The binder covers a patch of helices, strands and loops on the peptidase C39 domain-containing protein from the Microgenomates group, where a cluster of aromatic side chains is bordered by charged ones.

Target sequence: MKEIAQMSALGCGVACTASILGMSYQEAEILFLDGRRKAKEIGFYCREIVEVLARAGLDYDYKLIEEIPGNLEFVSGDIVFLKKSEKYPNGHYLLREGWNRWMDPWYNFPNEDRKAGSIRDLPEEPIYIIYPVDTYRRNLRQKKN

Starting minibinder, 63 residues: MISSTRRNGSIYYYVLAPREEGEATLAALKEAEAENPRLKVDDTPEPGAVNDDYVMYSAEEKQ

Predicted structure:
């Protein structure tokens, strides 16, 4: 997956989507309804990211992490939503690149010459996961008791 | 703003509104739910990395 910097202050979800789909930030931005304005002014709900990925043929869903039983193991292509905080007043999305690595679409926050980067540890608590359904947690095979 | 999608035999509706209109938006969805037994409104706002000046609610219309 290519590391994609967000191009607008609320465009982290666009950048994660672009990386998953193997396209430029600008190409992914137009896949979102009103994407250019929303990346600047509103941001993107987890549902909106799921729907864009679905239209591209990738079956994703999202879930509150605290509701996931057992040990959550992140896989390549998972997106996490970080809780709102002083650093991220609107929250933030990061993309799981692989084992022990996350793409941060605004690695050099708060520099407005934005760059993506790879990090090991999430800078805030993840609250939601946006995940490929077929790897989620294969809940169809949930722990048998 | 209202959008919708078909998924798994259902129609999902997503309503984006300014936060000050959020209670009225949810109330209108709940009125629609009361009149349509196949419609289920989620009282919990949709999550995301978004500006708090907005809120989004969703509803599912099953077949």

The binder's loop at positions 46 to 52 runs along target residues 41 to 47 and reaches target Phe81, Tyr93 and Tyr128, while its strands add contacts around target Tyr45 and Glu51. All structures and binding outcomes here are computational estimates, not measurements. Every mutation is in the binder, and each mutant is built on and compared with the baseline, the best design so far.

What do Pro47 to Leu, Gly48 to Ile and Val50 to Ile do together? Pro47 rests on target Cys46, Tyr62 and Tyr128, Gly48 grazes the aromatic cluster, and Val50 covers target Gly43 to Tyr45.

Result: The mutant is far less likely to bind, by the model, and has no reliable placement. The larger side chains may crowd the loop, though none can be blamed individually.

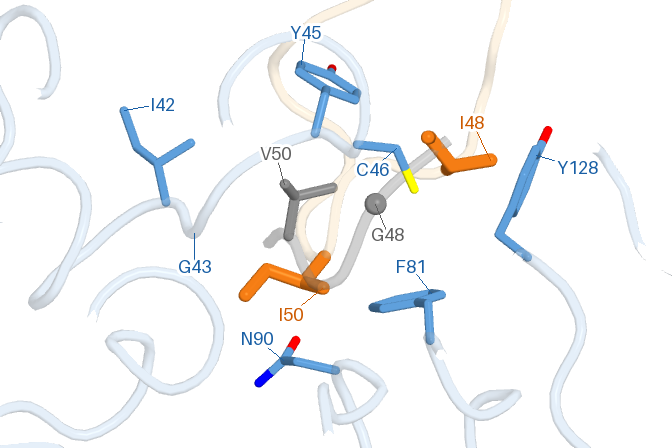
Val50 to Ile and Gly48 to Ile near target Tyr45 and Phe81, with old side chains gray, new ones orange and target residues blue. Each close-up shows one of several predicted models, with close polar atoms joined by dashes; only those that persist from model to model count as bonds in the text.

How does the binder fare with Met1 to Arg, Glu46 to Asp and Met56 to Ala? Met1 touches target Leu33, Glu46 forms a salt bridge with target Arg47, and Met56 lies against target Tyr45 and Glu48.

Result: The set is computed to be very unfavorable. No dependable complex emerges; lost packing from the methionines is one possible cause.

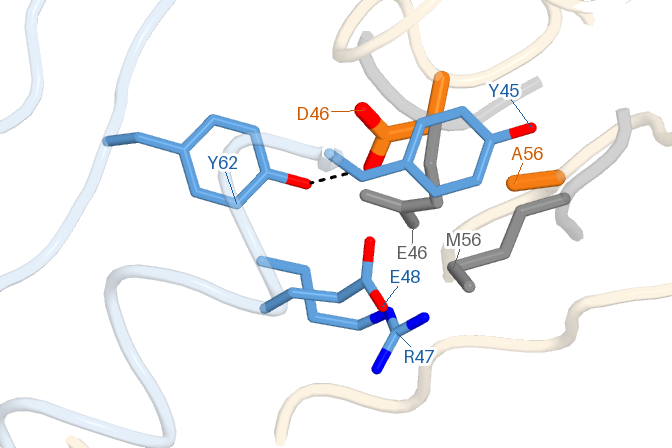
Glu46 to Asp and Met56 to Ala beside target Tyr45, Arg47 and Glu48.

What follows from Arg7 to Met, Tyr14 to Gln and Glu46 to Ile? Arg7 pairs with target Glu51 and Asp59, Tyr14 hydrogen-bonds to target Glu51, and Glu46 bonds to target Arg47 and Tyr62.

Result: Binding is predicted to be much weaker. Gln14 keeps the hydrogen bond, but Met7 only brushes target Ala54, and Ile46 meets target Tyr45 and Arg47 without polar bonds. The missing salt bridges probably contribute.

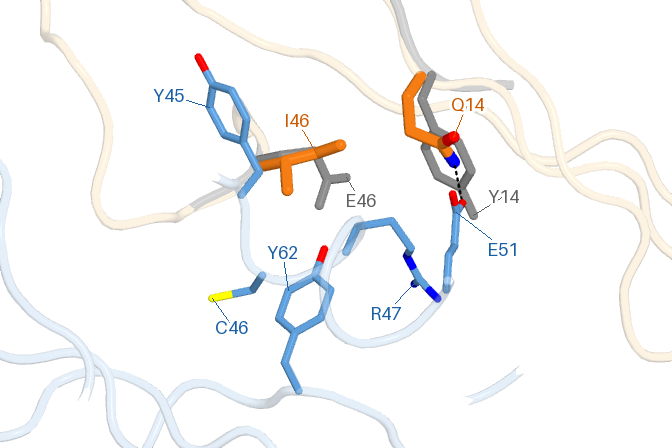
Glu46 to Ile and Tyr14 to Gln with target Arg47, Glu51 and Tyr62.

What if the loop takes Pro47 to Glu, Gly48 to His and Val50 to Gln? Around the lightly touching Gly48, Pro47 and Val50 make backbone hydrogen bonds to target Cys46 and Asn90, respectively.

Result: These mutations are predicted to impair binding severely, leaving the binder's position uncertain. Polar groups may be poorly accommodated among the aromatic rings.

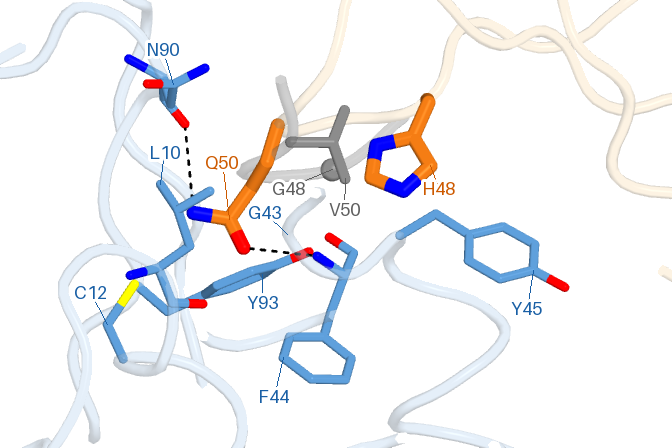
Val50 to Gln and Gly48 to His near target Phe44, Tyr45 and Tyr93.

How do Arg7 to Lys, Leu16 to Met and Pro47 to Arg compare with the baseline? Arg7 bridges to target Glu51 and Asp59, Leu16 touches target Tyr45, and Pro47 sits against target Cys46.

Result: This mutant is predicted to bind far more weakly. Lys7 keeps only the bridge to target Asp59, Met16 adds target Lys38 and Ile42, and Arg47 pairs with target Glu67. The backbone bond to target Cys46 passes to binder Gly48, and binder Ala49 loses its bond to target Phe44, suggesting a loop displacement that outweighs the gains.

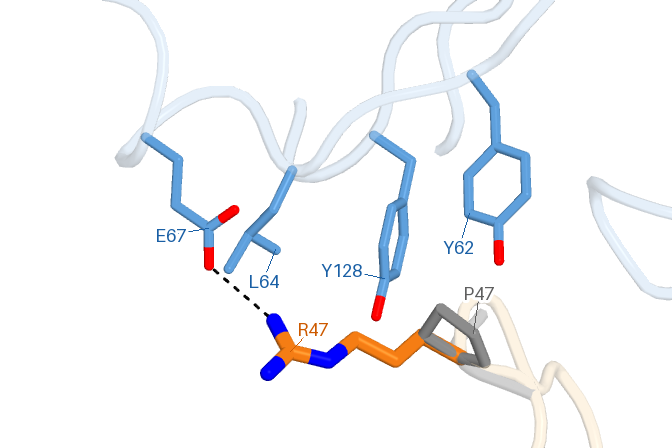
Pro47 to Arg near target Tyr62 and Glu67, with the old binder laid onto the new pose.

What comes of Asn51 to Ile, Asp52 to Asn and Val55 to Phe? Asn51 bonds to the backbone of target Glu41 and Ile42, Asp52 pairs with target Lys84, and Val55's backbone bonds to target Tyr45.

Result: The combination is computed to be strongly unfavorable, with no trustworthy pose. Removing both a hydrogen-bonding amide and a paired charge could explain it.

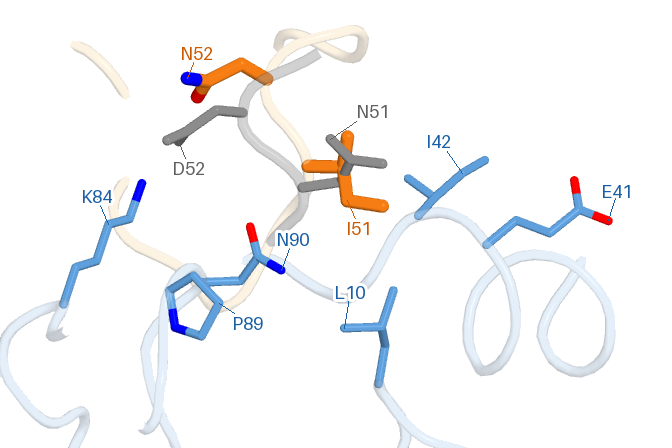
Asn51 to Ile and Asp52 to Asn near target Glu41, Ile42 and Lys84.

What does Asn51 to Phe do alone? The asparagine lies on target Ile42 and reaches the backbone of target Glu41.

Result: By the model, binding becomes much less likely. Phe51 contacts target Ile42, Gly43 and Tyr45, but the asparagine's hydrogen bonds disappear, as does binder Pro47's bond to target Cys46. Asn51 appears to help align the whole loop.

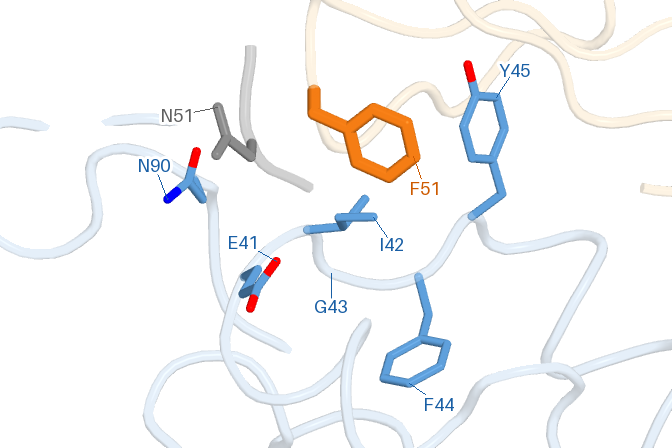
Asn51 to Phe beside target Glu41, Ile42 and Tyr45.

What if Asn51 to Phe comes with Gly48 to Gln and Val50 to Ala? The original residues follow target Glu41 to Cys46, with Gly48 making only light contact.

Result: The mutant is predicted to bind more weakly than the baseline, though the drop is smaller than with Phe51 alone. The binder shifts, Gln48 hydrogen-bonds to target Cys46 and Tyr93, and Ala50 touches target Phe81. These contacts may partly compensate for losing Asn51.

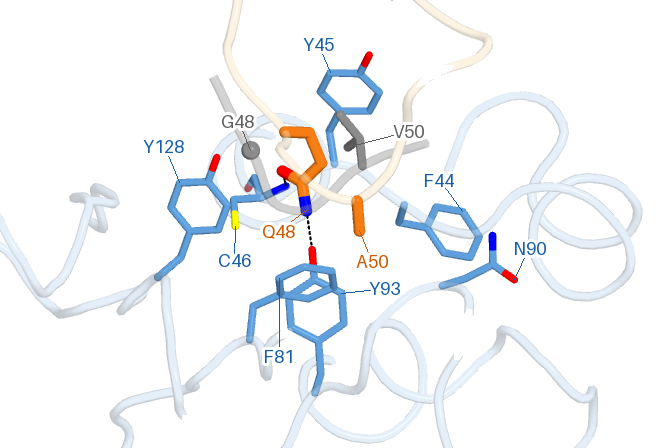
Gly48 to Gln and Val50 to Ala near target Cys46, Phe81 and Tyr93, with the old binder laid onto the new pose.

What is the effect of Pro47 to Glu by itself? The proline lies against target Cys46, Tyr62 and Tyr128.

Result: Predicted binding is essentially unchanged, and the starting design remains the baseline. Glu47 retains the backbone bond to target Cys46 and contact with target Tyr128, so these may matter more than the proline ring. This also points to His48, Gln50 or the combination as the problem in the earlier mutant containing Glu47.

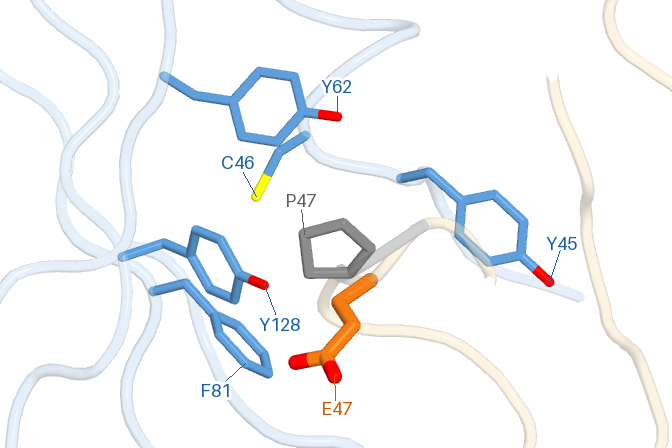
Pro47 to Glu with target Cys46, Tyr62 and Tyr128.

How do Arg7 to Lys, Gly48 to Tyr and Asn51 to Ile play out? Arg7 pairs with target Glu51 and Asp59, Gly48 skims the aromatic cluster, and Asn51 bonds to target Glu41 and Ile42.

Result: A large loss of binding is predicted, and no clear arrangement is found. Losing Asn51 is a plausible cause, perhaps compounded by tyrosine's bulk.

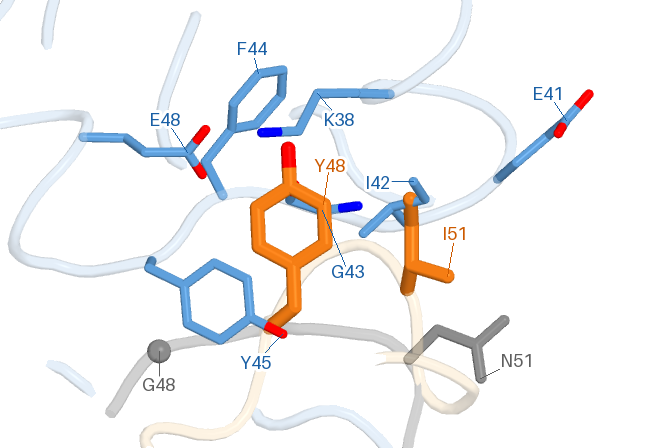
Gly48 to Tyr and Asn51 to Ile, laid onto the baseline pose, near target Ile42 and Tyr45.

What happens with Glu46 to Leu, Gly48 to Pro and Val50 to Leu? Glu46 bonds to target Arg47 and Tyr62, Gly48 makes only glancing contacts, and Val50 covers target Gly43 to Tyr45.

Result: The trio is predicted to improve binding and becomes the baseline. Leu46 rests on target Arg47, Pro48 nestles against target Tyr45, Cys46, Phe81 and Tyr128, and Leu50 adds target Phe81. Better nonpolar packing seems to outweigh the lost salt bridge and binder Ala49's lost bond to target Phe44, although no single mutation can take the credit.

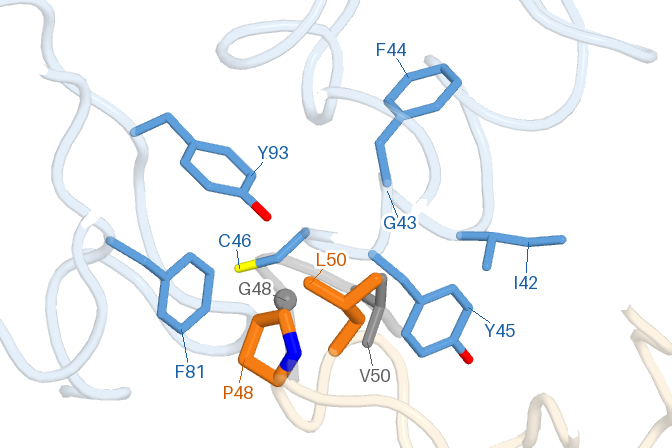
Val50 to Leu and Gly48 to Pro among target Phe44, Tyr45 and Phe81.

How does this baseline respond to Thr5 to Asn, Leu46 to Lys and Tyr54 to Ile? The old residues touch target Glu51, Arg47 and Ile42, respectively.

Result: The changes are computed to be highly unfavorable, and the binder cannot be placed reliably. Lys46 may repel target Arg47, but its effect is not isolated.

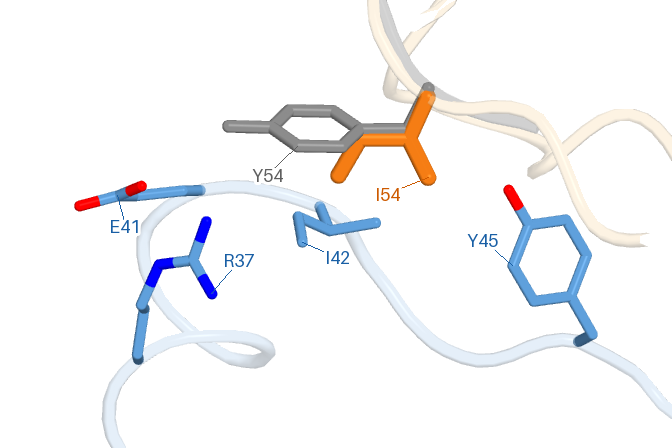
Tyr54 to Ile, laid onto the baseline pose, near target Glu41 and Ile42.

What about Pro47 to Glu, Leu50 to Gly and Met56 to Leu? Pro47 meets target Tyr62 and Tyr128, Leu50 reaches target Phe44 and Phe81, and Met56 contacts target Tyr45 and Glu48.

Result: The model makes this mutant far less likely to bind and offers no firm pose. Since Glu47 is tolerated in the starting design, removing the side chain at position 50 is a likelier cause.

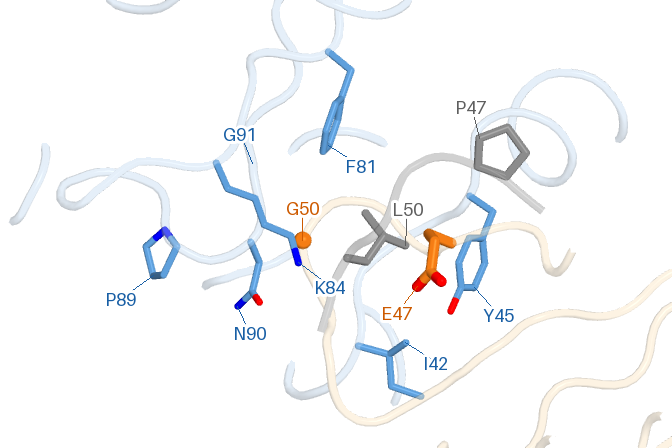
Leu50 to Gly and Pro47 to Glu, laid onto the baseline pose, with target Tyr45 and Phe81.

Where do Leu16 to Glu, Pro45 to Ser and Pro47 to Glu lead? Leu16 leans on target Tyr45, Pro45 has no consistent target contact, and Pro47 bonds to target Cys46.

Result: Much weaker binding is predicted, without a credible complex. A charge against target Tyr45 could be costly, and replacing both prolines may loosen the loop.

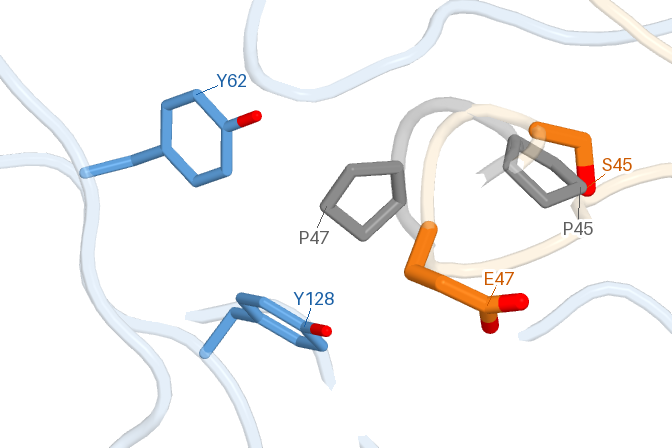
Pro47 to Glu and Pro45 to Ser with target Tyr62 and Tyr128.

What does Leu50 to Asp do? The leucine sits against target Gly43, Phe44, Tyr45 and Phe81.

Result: This mutation alone is predicted to impair binding greatly, leaving the pose unresolved. Burying a carboxylate among aromatic rings probably costs too much in lost hydration.

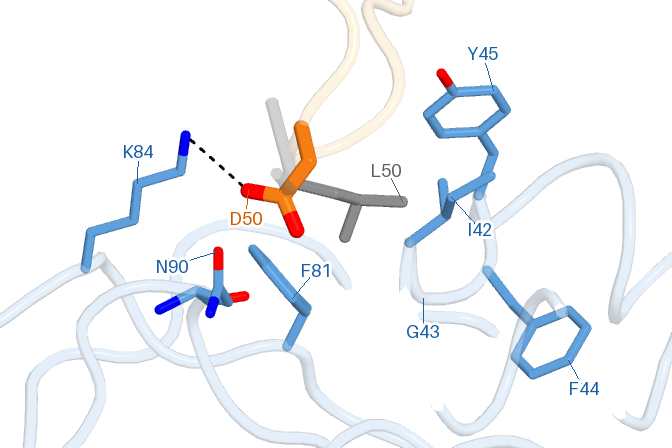
Leu50 to Asp near target Phe44, Phe81 and Lys84.

And Leu50 to Ser, at the same contact with target Phe44 and Phe81?

Result: Serine is also computed to be very unfavorable. It hydrogen-bonds to the backbone of target Ile42 and Phe44 but no longer reaches target Phe81, while binder Pro47 and Asn51 lose backbone bonds to the target. The new polar bonds apparently cannot replace nonpolar packing.

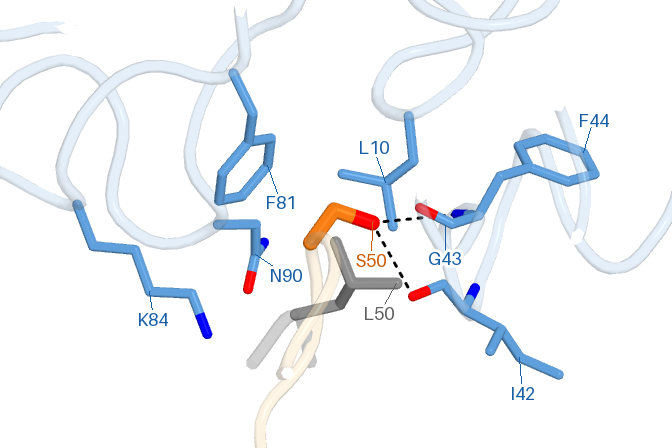
Leu50 to Ser beside target Ile42, Gly43 and Phe44.

What results from Pro47 to Ile, Pro48 to Ile and Asp52 to Glu? Both prolines touch target Tyr128, Pro48 also meets target Phe81, and Asp52 pairs with target Lys84.

Result: The mutant is predicted to bind much more weakly, with no convincing placement. Branched side chains may distort a loop shaped by the prolines.

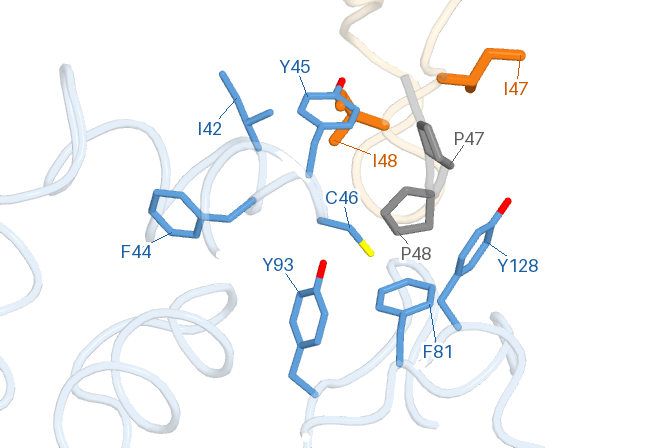
Pro48 to Ile and Pro47 to Ile, laid onto the baseline pose, near target Cys46, Phe81 and Tyr128.

How does Leu50 to Met fare? The leucine spans target Gly43 to Tyr45 and Phe81, with a backbone bond to target Lys84.

Result: This mutant is predicted to bind more tightly and becomes the baseline. Met50 gives up target Tyr45 but keeps the other contacts and reaches target Leu10 and Tyr93. Binder Leu16 also gains target Ile42, and binder Ala49 bonds to target Lys84. A longer, flexible, still nonpolar side chain likely fills the pocket better.

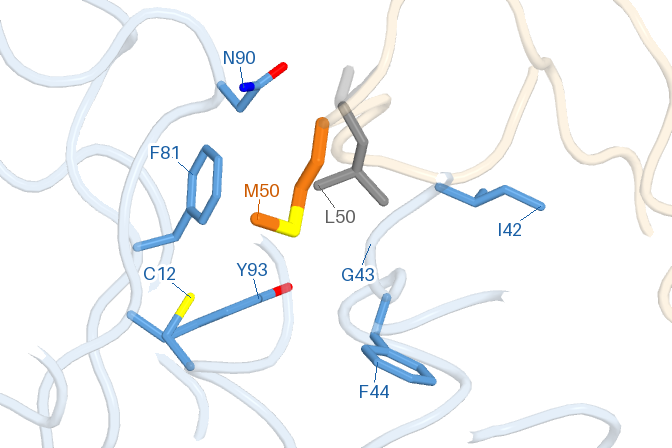
Leu50 to Met among target Phe44, Phe81 and Tyr93.

What do Arg7 to Tyr, Leu46 to Phe and Met50 to Gln bring? Arg7 pairs with target Glu51, Leu46 touches target Arg47, and Met50 occupies the aromatic pocket.

Result: Binding is far less likely, by the model, and no reliable structure emerges. A polar residue at position 50 fits the earlier losses there, though the other mutations may contribute.

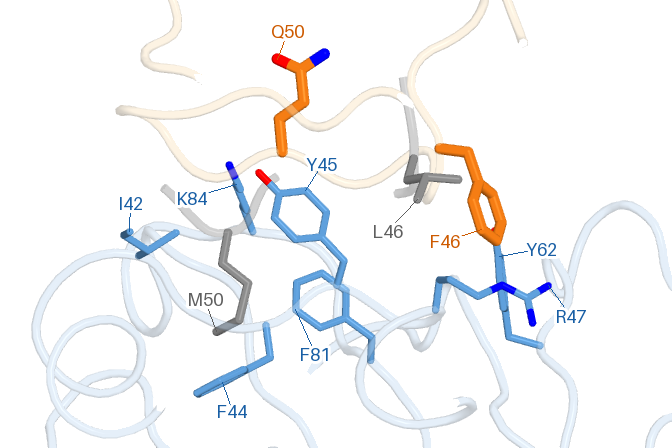
Met50 to Gln and Leu46 to Phe, laid onto the baseline pose, near target Arg47 and Phe81.

The best design carries Glu46 to Leu, Gly48 to Pro and Val50 to Met. It is predicted to bind more tightly than the starting design, with a confidently modelled interface.

Final sequence: MISSTRRNGSIYYYVLAPREEGEATLAALKEAEAENPRLKVDDTPLPPAMNDDYVMYSAEEKQ

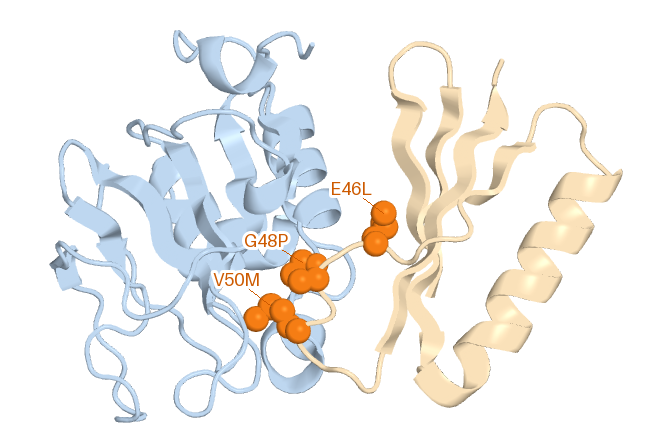
The final complex, with the target pale blue, the binder pale orange and side chains that differ from the start as orange spheres.

The predictions favor a binder whose loop combines nonpolar packing with hydrogen bonds to the target's backbone. Binder position 50 gives the clearest lesson: methionine outperforms leucine in the pocket formed by target Leu10, Phe44, Phe81 and Tyr93, while aspartate and serine do far worse. Pro48 against the aromatic cluster and Leu46 against target Arg47 are favored as part of a group. Asn51 is worth keeping for its bonds to target Glu41 and Ile42. Position 47 accepts proline or, in the starting design, glutamate, both preserving the backbone bond to target Cys46.

Around this core, the favored designs retain salt bridges from binder Arg7 and Asp52 to target Glu51 and Lys84, and nonpolar Leu16 and Met56 against target Tyr45, though these positions are only tested in combinations. The predictions argue against small polar or charged residues at position 50, phenylalanine at 51 and, less certainly, bulky side chains at 48.